Designing a minibinder against a DUF3805 protein

Our target was a DUF3805 domain-containing protein from Alcanivoracaceae. The site was a stretch of beta strands rich in hydrophobic side chains, bordered by a helix and several acidic loops.

The target sequence: MSDFNEIGWSLDVPEGWDAEDMDDVALFSNPDGVGVLQVAGMEKDVPVTPEDLDMLAEEQLAAGLRAERVIVGDFRGISFVQRSDEEFWQFWYLAADRLALVITYSCADEDRNEEIEQVREMIGSLALEQ

The starting minibinder, 82 residues long: EEEEEEEELLEELIEKLEEVYENFIKNSPKIEDRLSGVKNTNIEKVIEQIFIILIKLLIFTYLSKVEEEEERRRRRRRRRRR

Predicted complex (target, then binder):
């Protein structure tokens, strides 16, 4: 089962989670849960490069955040964890061929471990359509 | 000319930005409603971040198209020897 908005990607949605297509972005959340996973993407006319992903993540890089390199499903890229006073955020900047994705998960910082395994399973199931 | 082609790409960007903004306005209440049950989530910040991400993706795509057009023009000029 895939859940995407015409950008040519899919991921597996766990039981209990709702997937919503909001035209330009897909939202995933469990209505009884604690956080929100968001996926947005854009296709280039040429392959997406690591430099492209750095440009998309320029604010985190300029702030000195440490990028983690990741390989998740058909995609590769970088990920950042950003914790503030009250919030947990994780960002993924991913590429597969000509498709770039920007993905976020956020929740209250105290809840950061409640859903993270399900989120990792969702991100790990990312597939390029065709 | 180069400026005319870049103006066409810029106009396309502006049209896509308008579409994204219209969709964002349409969908913000739906997002808020869908997320109302999720505990302790800062819904307003989620919505703001979504919009920022969409704008960044559009600008990123526009800049990529400008670079590609410039490279294609350089290749055409190199091929003009006949």
């Amino acid at each position: 089962m895939s859940d995407f908005n015409e950008i040519g990607w899919s991921l597996d949605v766990p039981e209990g989670w709702d997937a919503e297509d909001m035209d330009d972005v897909a939202l995933f959340s469990n209505p009884d849960g604690v956080g929100v996973l968001q996926v947005a993407g854009m296709e280039k006319d040429v392959p997406v490069t690591p430099e492209d992903l750095d440009m998309l993540a320029e604010e985190q890089l300029a702030a000195g955040l440490r990028a983690e390199r990741v390989i998740v499903g058909d995609f590769r890229g970088i990920s950042f964890v950003q914790r503030s006073d009250e919030e947990f955020w994780q960002f993924w900047y991913l590429a597969a061929d000509r498709l770039a994705l920007v993905i976020t998960y956020s929740c209250a910082d105290e809840d950061r471990n409640e859903e993270i395994e399900q989120v990792r399973e969702m991100i790990g199931s990312l597939a390029l359509e065709q | 000319e180069e400026e005319e082609e870049e103006e066409e790409l810029l106009e396309e960007l502006i049209e896509k930005l308008e579409e994204v903004y219209e969709n964002f306005i349409k969908n913000s209440p739906k997002i808020e409603d869908r997320l109302s049950g999720v505990k302790n989530t800062n819904i307003e910040k989620v919505i703001e971040q979504i919009f920022i991400i969409l704008i960044k993706l559009l600008i990123f795509t526009y800049l990529s198209k400008v670079e590609e057009e410039e490279e294609r023009r350089r290749r055409r000029r190199r091929r003009r020897r006949r």

The binder laid two helices and their connecting loop across this site. The structures and every effect on binding were computed, and none was measured. Each mutant was made from the best design so far and compared with it, and swaps were carried forward only when the prediction improved. Swapped residues always belonged to the binder, and I will mark the target's residues as such.

We began with L58→D and E68→D, which were computed to be unfavorable. In the binder's second helix, L58 had rested on the target's M42 and E68 on its V46. Neither short aspartate held a steady contact, and the salt bridge from binder K56 to target E59 also went.

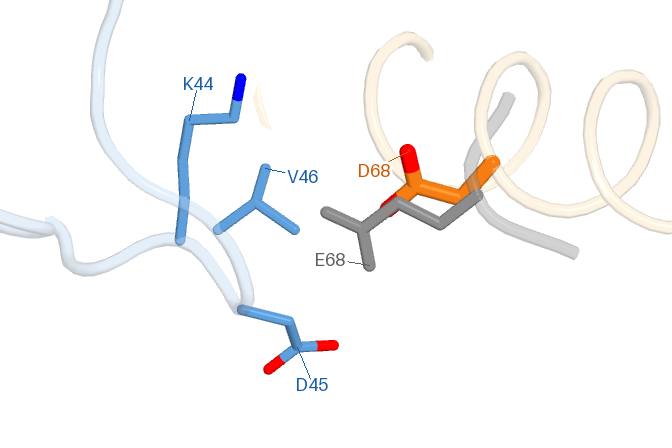
E68→D beside target K44, D45 and V46, with the old side chain in gray, the new one in orange and target residues in blue. These views use one predicted model apiece and draw its polar contacts as dashes; the discussion ignores those that don't recur across predictions.

With K39→S and E68→Q, the modelled interaction was essentially unchanged. Loop position 39 hydrogen-bonded to the target's G33 through its backbone, which serine could also do. Glutamine stayed against the target's V46 and removed a negative charge near its D45, with no evident gain.

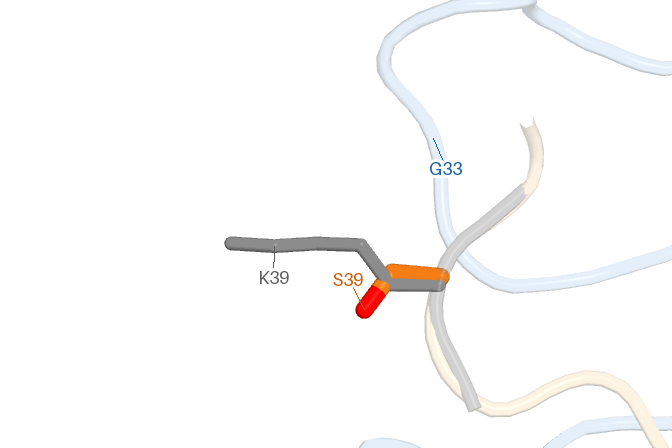
K39→S beside target G33.

Next came L57→V and F60→M, and the modelled interaction got weaker. From the second helix, L57 had nestled among the target's A40, G41, M42, L56 and V102, whereas valine reached only M42. Methionine kept the phenylalanine's partners and added others, so the shortened side chain at 57 seemed the likelier cause.

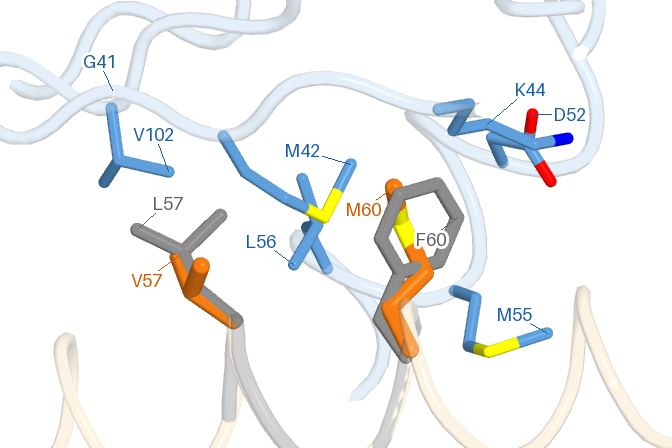
F60→M and L57→V among target G41, M42, K44, D52, M55, L56 and V102.

Pairing L54→K with F60→Y was expected to reduce affinity. Lysine hydrogen-bonded to the backbone of the target's D23, and tyrosine to its K44 and D52. However, the binder's first helix lost hydrogen bonds from N23 to target D24 and from N27 to the backbone of target M22. Those losses may have outweighed the new bonds.

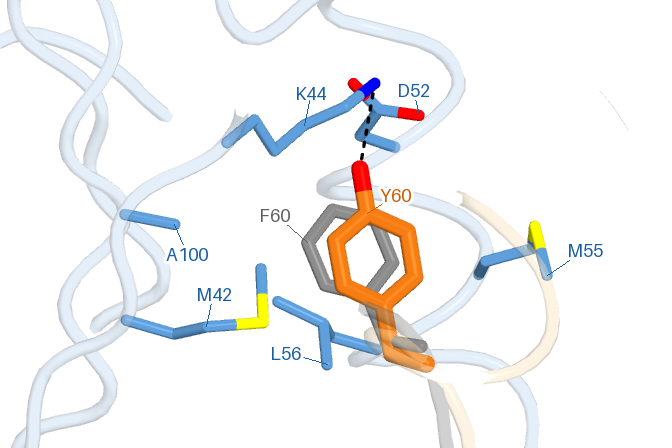
F60→Y among target M42, K44, D52, M55, L56 and A100.

The alanine swaps L35→A and K45→A were computed to be unfavorable. Binder L35 had leaned on the target's V36, while binder K45 had formed a salt bridge with target E87 and lain against target W89. The alanines hardly reached these partners, and either loss could have mattered.

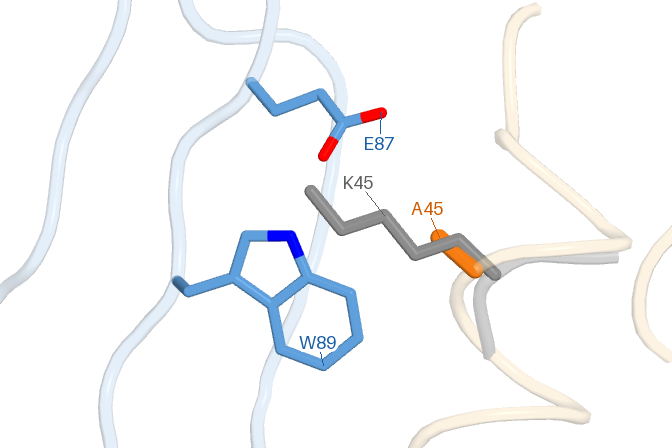
K45→A beside target E87 and W89.

L58→K with E68→M left predicted affinity about where it was. Lysine still touched the target's M42, and methionine settled against its D45. Unlike the earlier aspartate, lysine has a long hydrocarbon stem, which probably stood in for leucine.

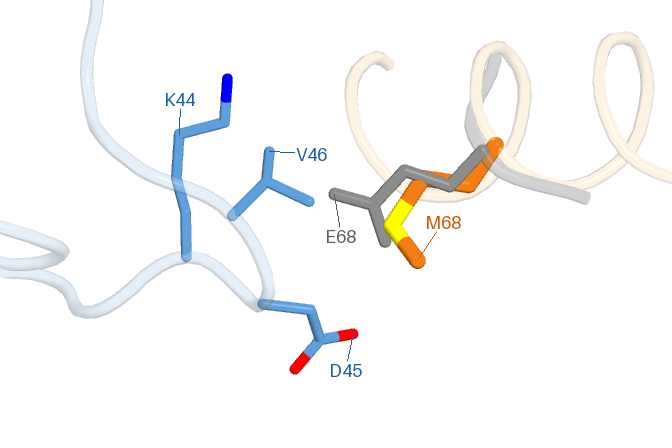
E68→M beside target K44, D45 and V46.

The mutant carrying K45→E and E68→I was computed to be neutral. Glutamate turned the salt bridge with the target's E87 into a meeting of like charges, yet stayed on its W89, and isoleucine kept hold of its V46. This suggested that covering the tryptophan mattered more at position 45 than charge did.

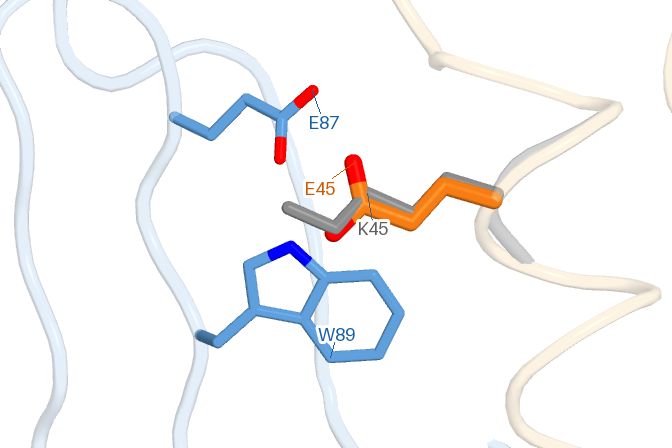
K45→E beside target E87 and W89.

When N23→L and L35→R went into the first helix, the modelled interaction got much weaker. Leucine could not make the asparagine's hydrogen bond to the target's D24, and binder K26 and N27 lost their polar links to the target's D23 and M22 backbone. Arginine still touched target V36, though it brought a charge to a hydrophobic spot. The broken polar network was a plausible cause, but the swaps were not tested separately.

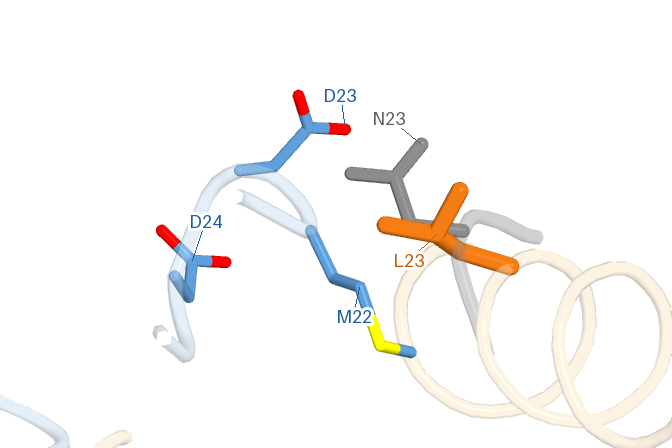
N23→L beside target M22, D23 and D24.

L57→Y and E68→G were expected to reduce affinity sharply. Of the leucine's partners, tyrosine retained only the target's M42, and glycine made no lasting contact. Binder N23 and K26 also let go of the target's acidic loop, as though the bulky ring had failed to fit and shifted the binder.

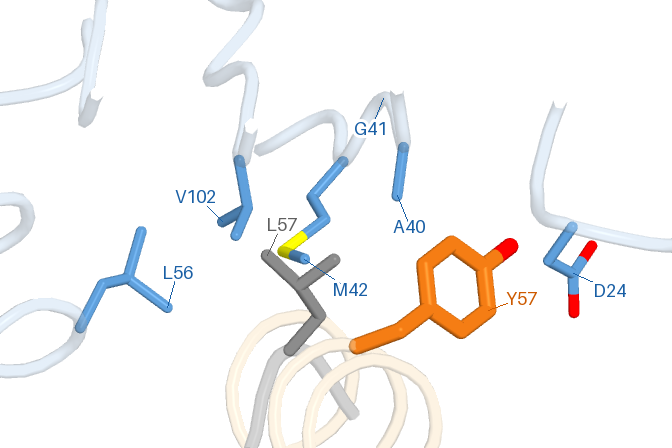
L57→Y among target D24, A40, G41, M42, L56 and V102.

Then came E19→R with F60→L, which was computed to be favorable and became the best design so far. Leucine kept the phenylalanine's contacts with the target's K44, D52 and L56 and added its M55, which binder L63 now touched too, although binder S64 lost a hydrogen bond to target K44. Position 19, in the first helix, had no steady contact before or after, but a positive charge may have suited this acidic target. Either swap could have contributed.

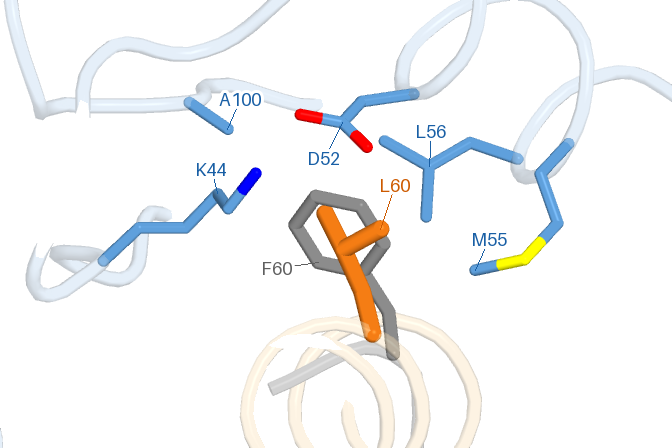
F60→L among target K44, D52, M55, L56 and A100.

On that new background, Q49→R and L63→V made little difference to predicted affinity. Arginine stayed on the target's W89 and F91 and added a salt bridge to its E59, while valine still met its M55. Binder V46 and K56 each lost some packing, perhaps cancelling any gain.

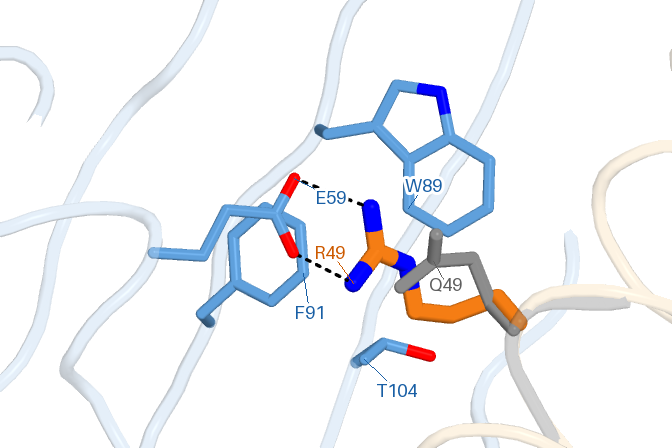
Q49→R among target E59, W89, F91 and T104.

R34→T together with Q49→W was computed to be strongly unfavorable. Binder R34 had formed salt bridges with the target's D18 and E20, and binder Q49 had lain across target W89 and F91. This mutant could not be placed reliably on the target, so there were no new contacts to explain the result.

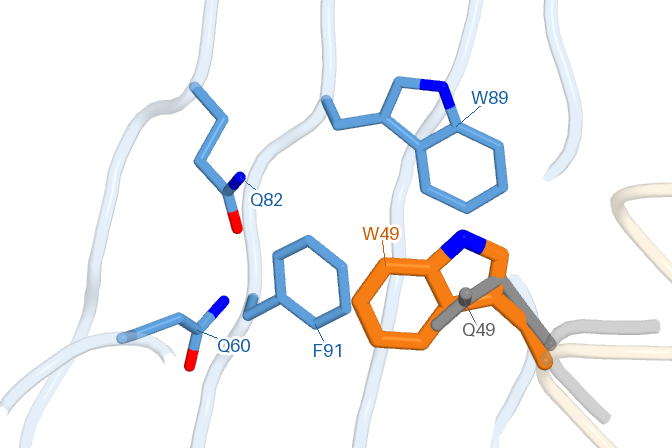
Q49→W, laid onto the earlier design's pose, with target Q60, Q82, W89 and F91.

With V38→E and Q49→M, the modelled interaction got far weaker. In the binder's loop, valine had sat on the target's V34 and G35, but glutamate found no steady partner, and binder N23 and K26 lost their hold on the acidic loop. Methionine preserved the contacts with target W89 and F91, which pointed toward the charge at 38 as the likelier problem.

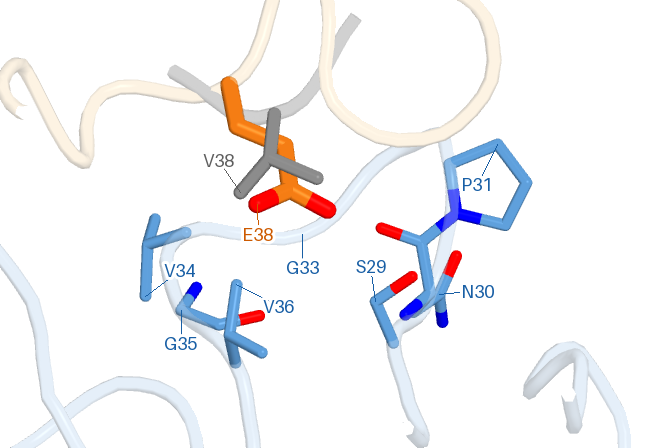
V38→E beside target S29, N30, P31, G33, V34, G35 and V36.

N40→L and L60→M were expected to leave affinity much the same. Loop residue N40 had only grazed the target, whereas leucine lay against the target's G35 and V36. Methionine kept the partners of L60 and added target A100, while binder L63 left target M55. The extra contacts brought no clear benefit.

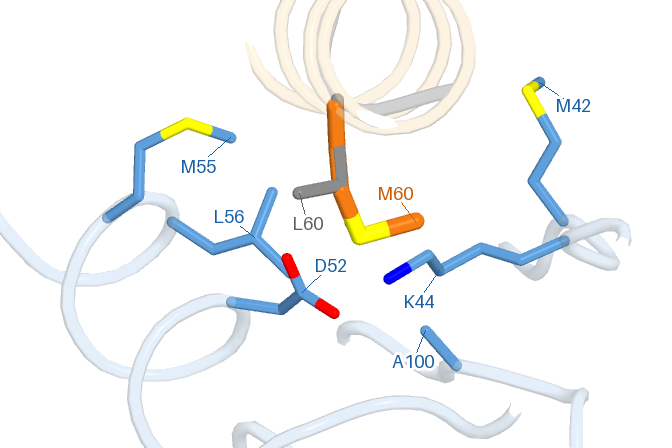
L60→M among target M42, K44, D52, M55, L56 and A100.

Combining K39→N with V46→L was expected to reduce affinity greatly. Asparagine lost the lysine's backbone hydrogen bond to the target's G33 and its salt bridge to target D111. Leucine, in the second helix, kept target W89 and also reached target V36. Since serine had been tolerated at 39, the larger residue at 46 may have pushed the loop away, though asparagine itself could have reshaped it.

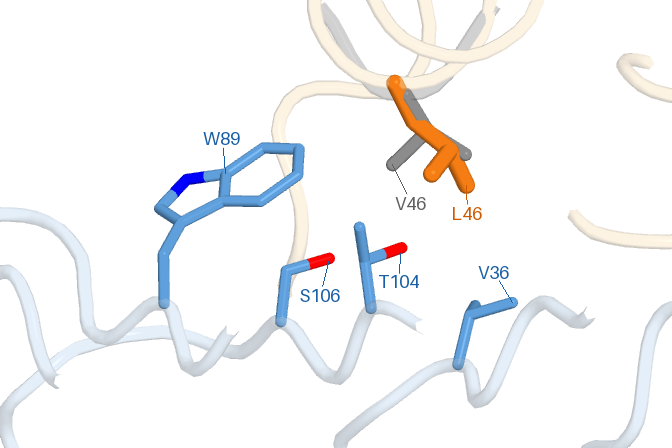
V46→L among target V36, W89, T104 and S106.

With E2→F and T61→D, the modelled interaction got stronger, and both swaps joined the best design so far. Position 2 made no steady contact either way, and aspartate touched the target's M42 as threonine had. Elsewhere, binder L54 and L57 gained the target's F4 and binder K16 gained its D3, while binder N27 and L58 lost some packing. The binder may have settled differently, but the swapped residues' own contacts did not explain the gain.

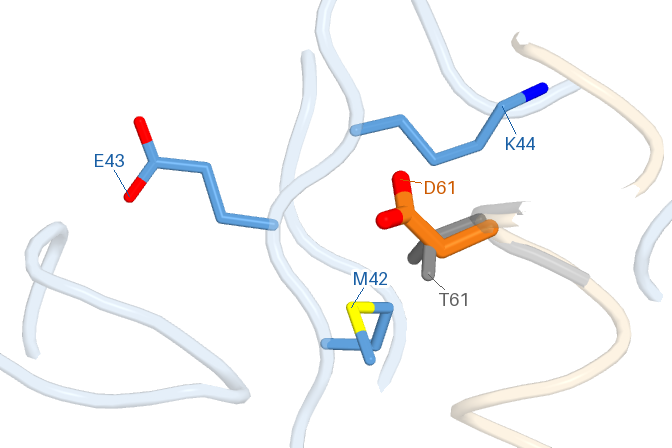
T61→D beside target M42, E43 and K44.

From there, N42→L and I53→T were computed to be roughly neutral. Leucine traded a hydrogen bond with the target's E87 for packing against its E87, W89 and C107, and threonine stayed on its V102. The binder's loop rearranged, losing its backbone bond to target G33, so gains and losses seemed to balance.

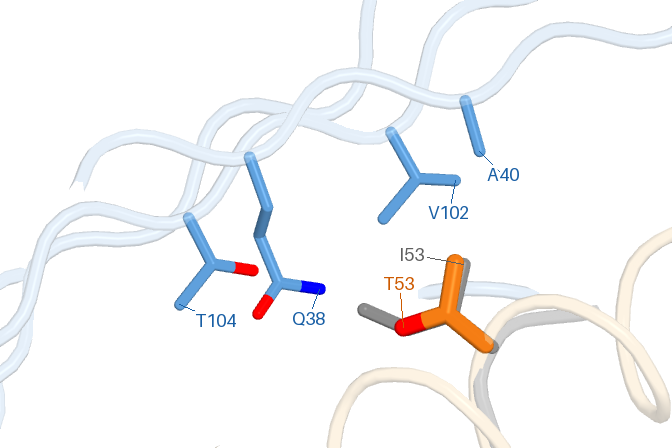
I53→T among target Q38, A40, V102 and T104.

K45→Q with L57→I made the modelled interaction weaker. Glutamine scarcely reached the target's E87 and W89. Isoleucine kept the target's A40, M42 and V102 but lost its F4, G41 and L56, suggesting that shape mattered here as well as hydrophobicity. The first helix also lost contact with the target's D3 and F4. Either swap could have been responsible.

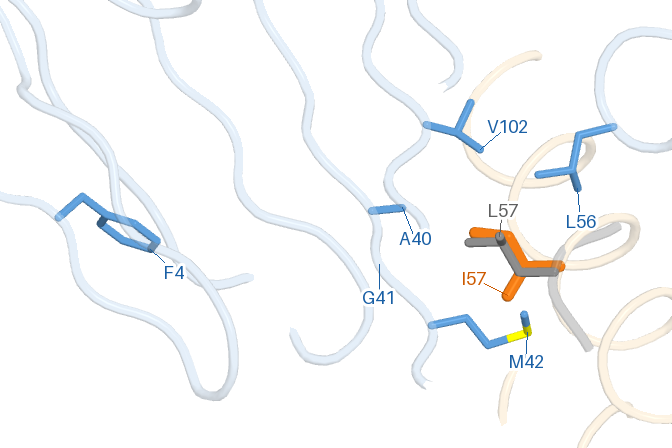
L57→I among target F4, A40, G41, M42, L56 and V102.

The best design overall thus carried E2→F, E19→R, F60→L and T61→D. Together these were expected to enhance affinity over the start, in a confidently predicted complex where binder R19 formed a salt bridge with the target's D3.

Its sequence: EFEEEEEELLEELIEKLERVYENFIKNSPKIEDRLSGVKNTNIEKVIEQIFIILIKLLILDYLSKVEEEEERRRRRRRRRRR

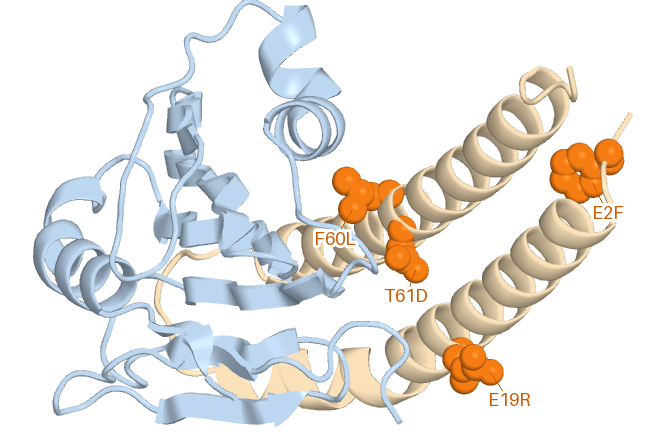
The whole final complex, with the target in pale blue, the binder in pale orange and the side chains that differ from the start as orange spheres.

So what did this target want from a binder? Because swaps came in pairs, the lessons for single positions were inferences. Over the strands, the predictions favored leucine at binder position 57, where mutants with valine, isoleucine or tyrosine all fell back. They favored leucine or methionine at 60, against the target's helix, and a side chain at 45 that stayed on the target's W89, whatever its charge. In the first helix, they favored polar N23, K26 and N27 facing the target's M22 to D24, with leucine retained at 35. Around the binder's loop, they favored compact valines at 38 and 46. Positions 58 and 68 were more forgiving, provided the side chain still reached the target. The things to avoid, by these predictions, were trimming side chains out of contact, adding bulk at snug positions, placing charge at 38, and giving up the hydrogen bonds to the target's acidic loop.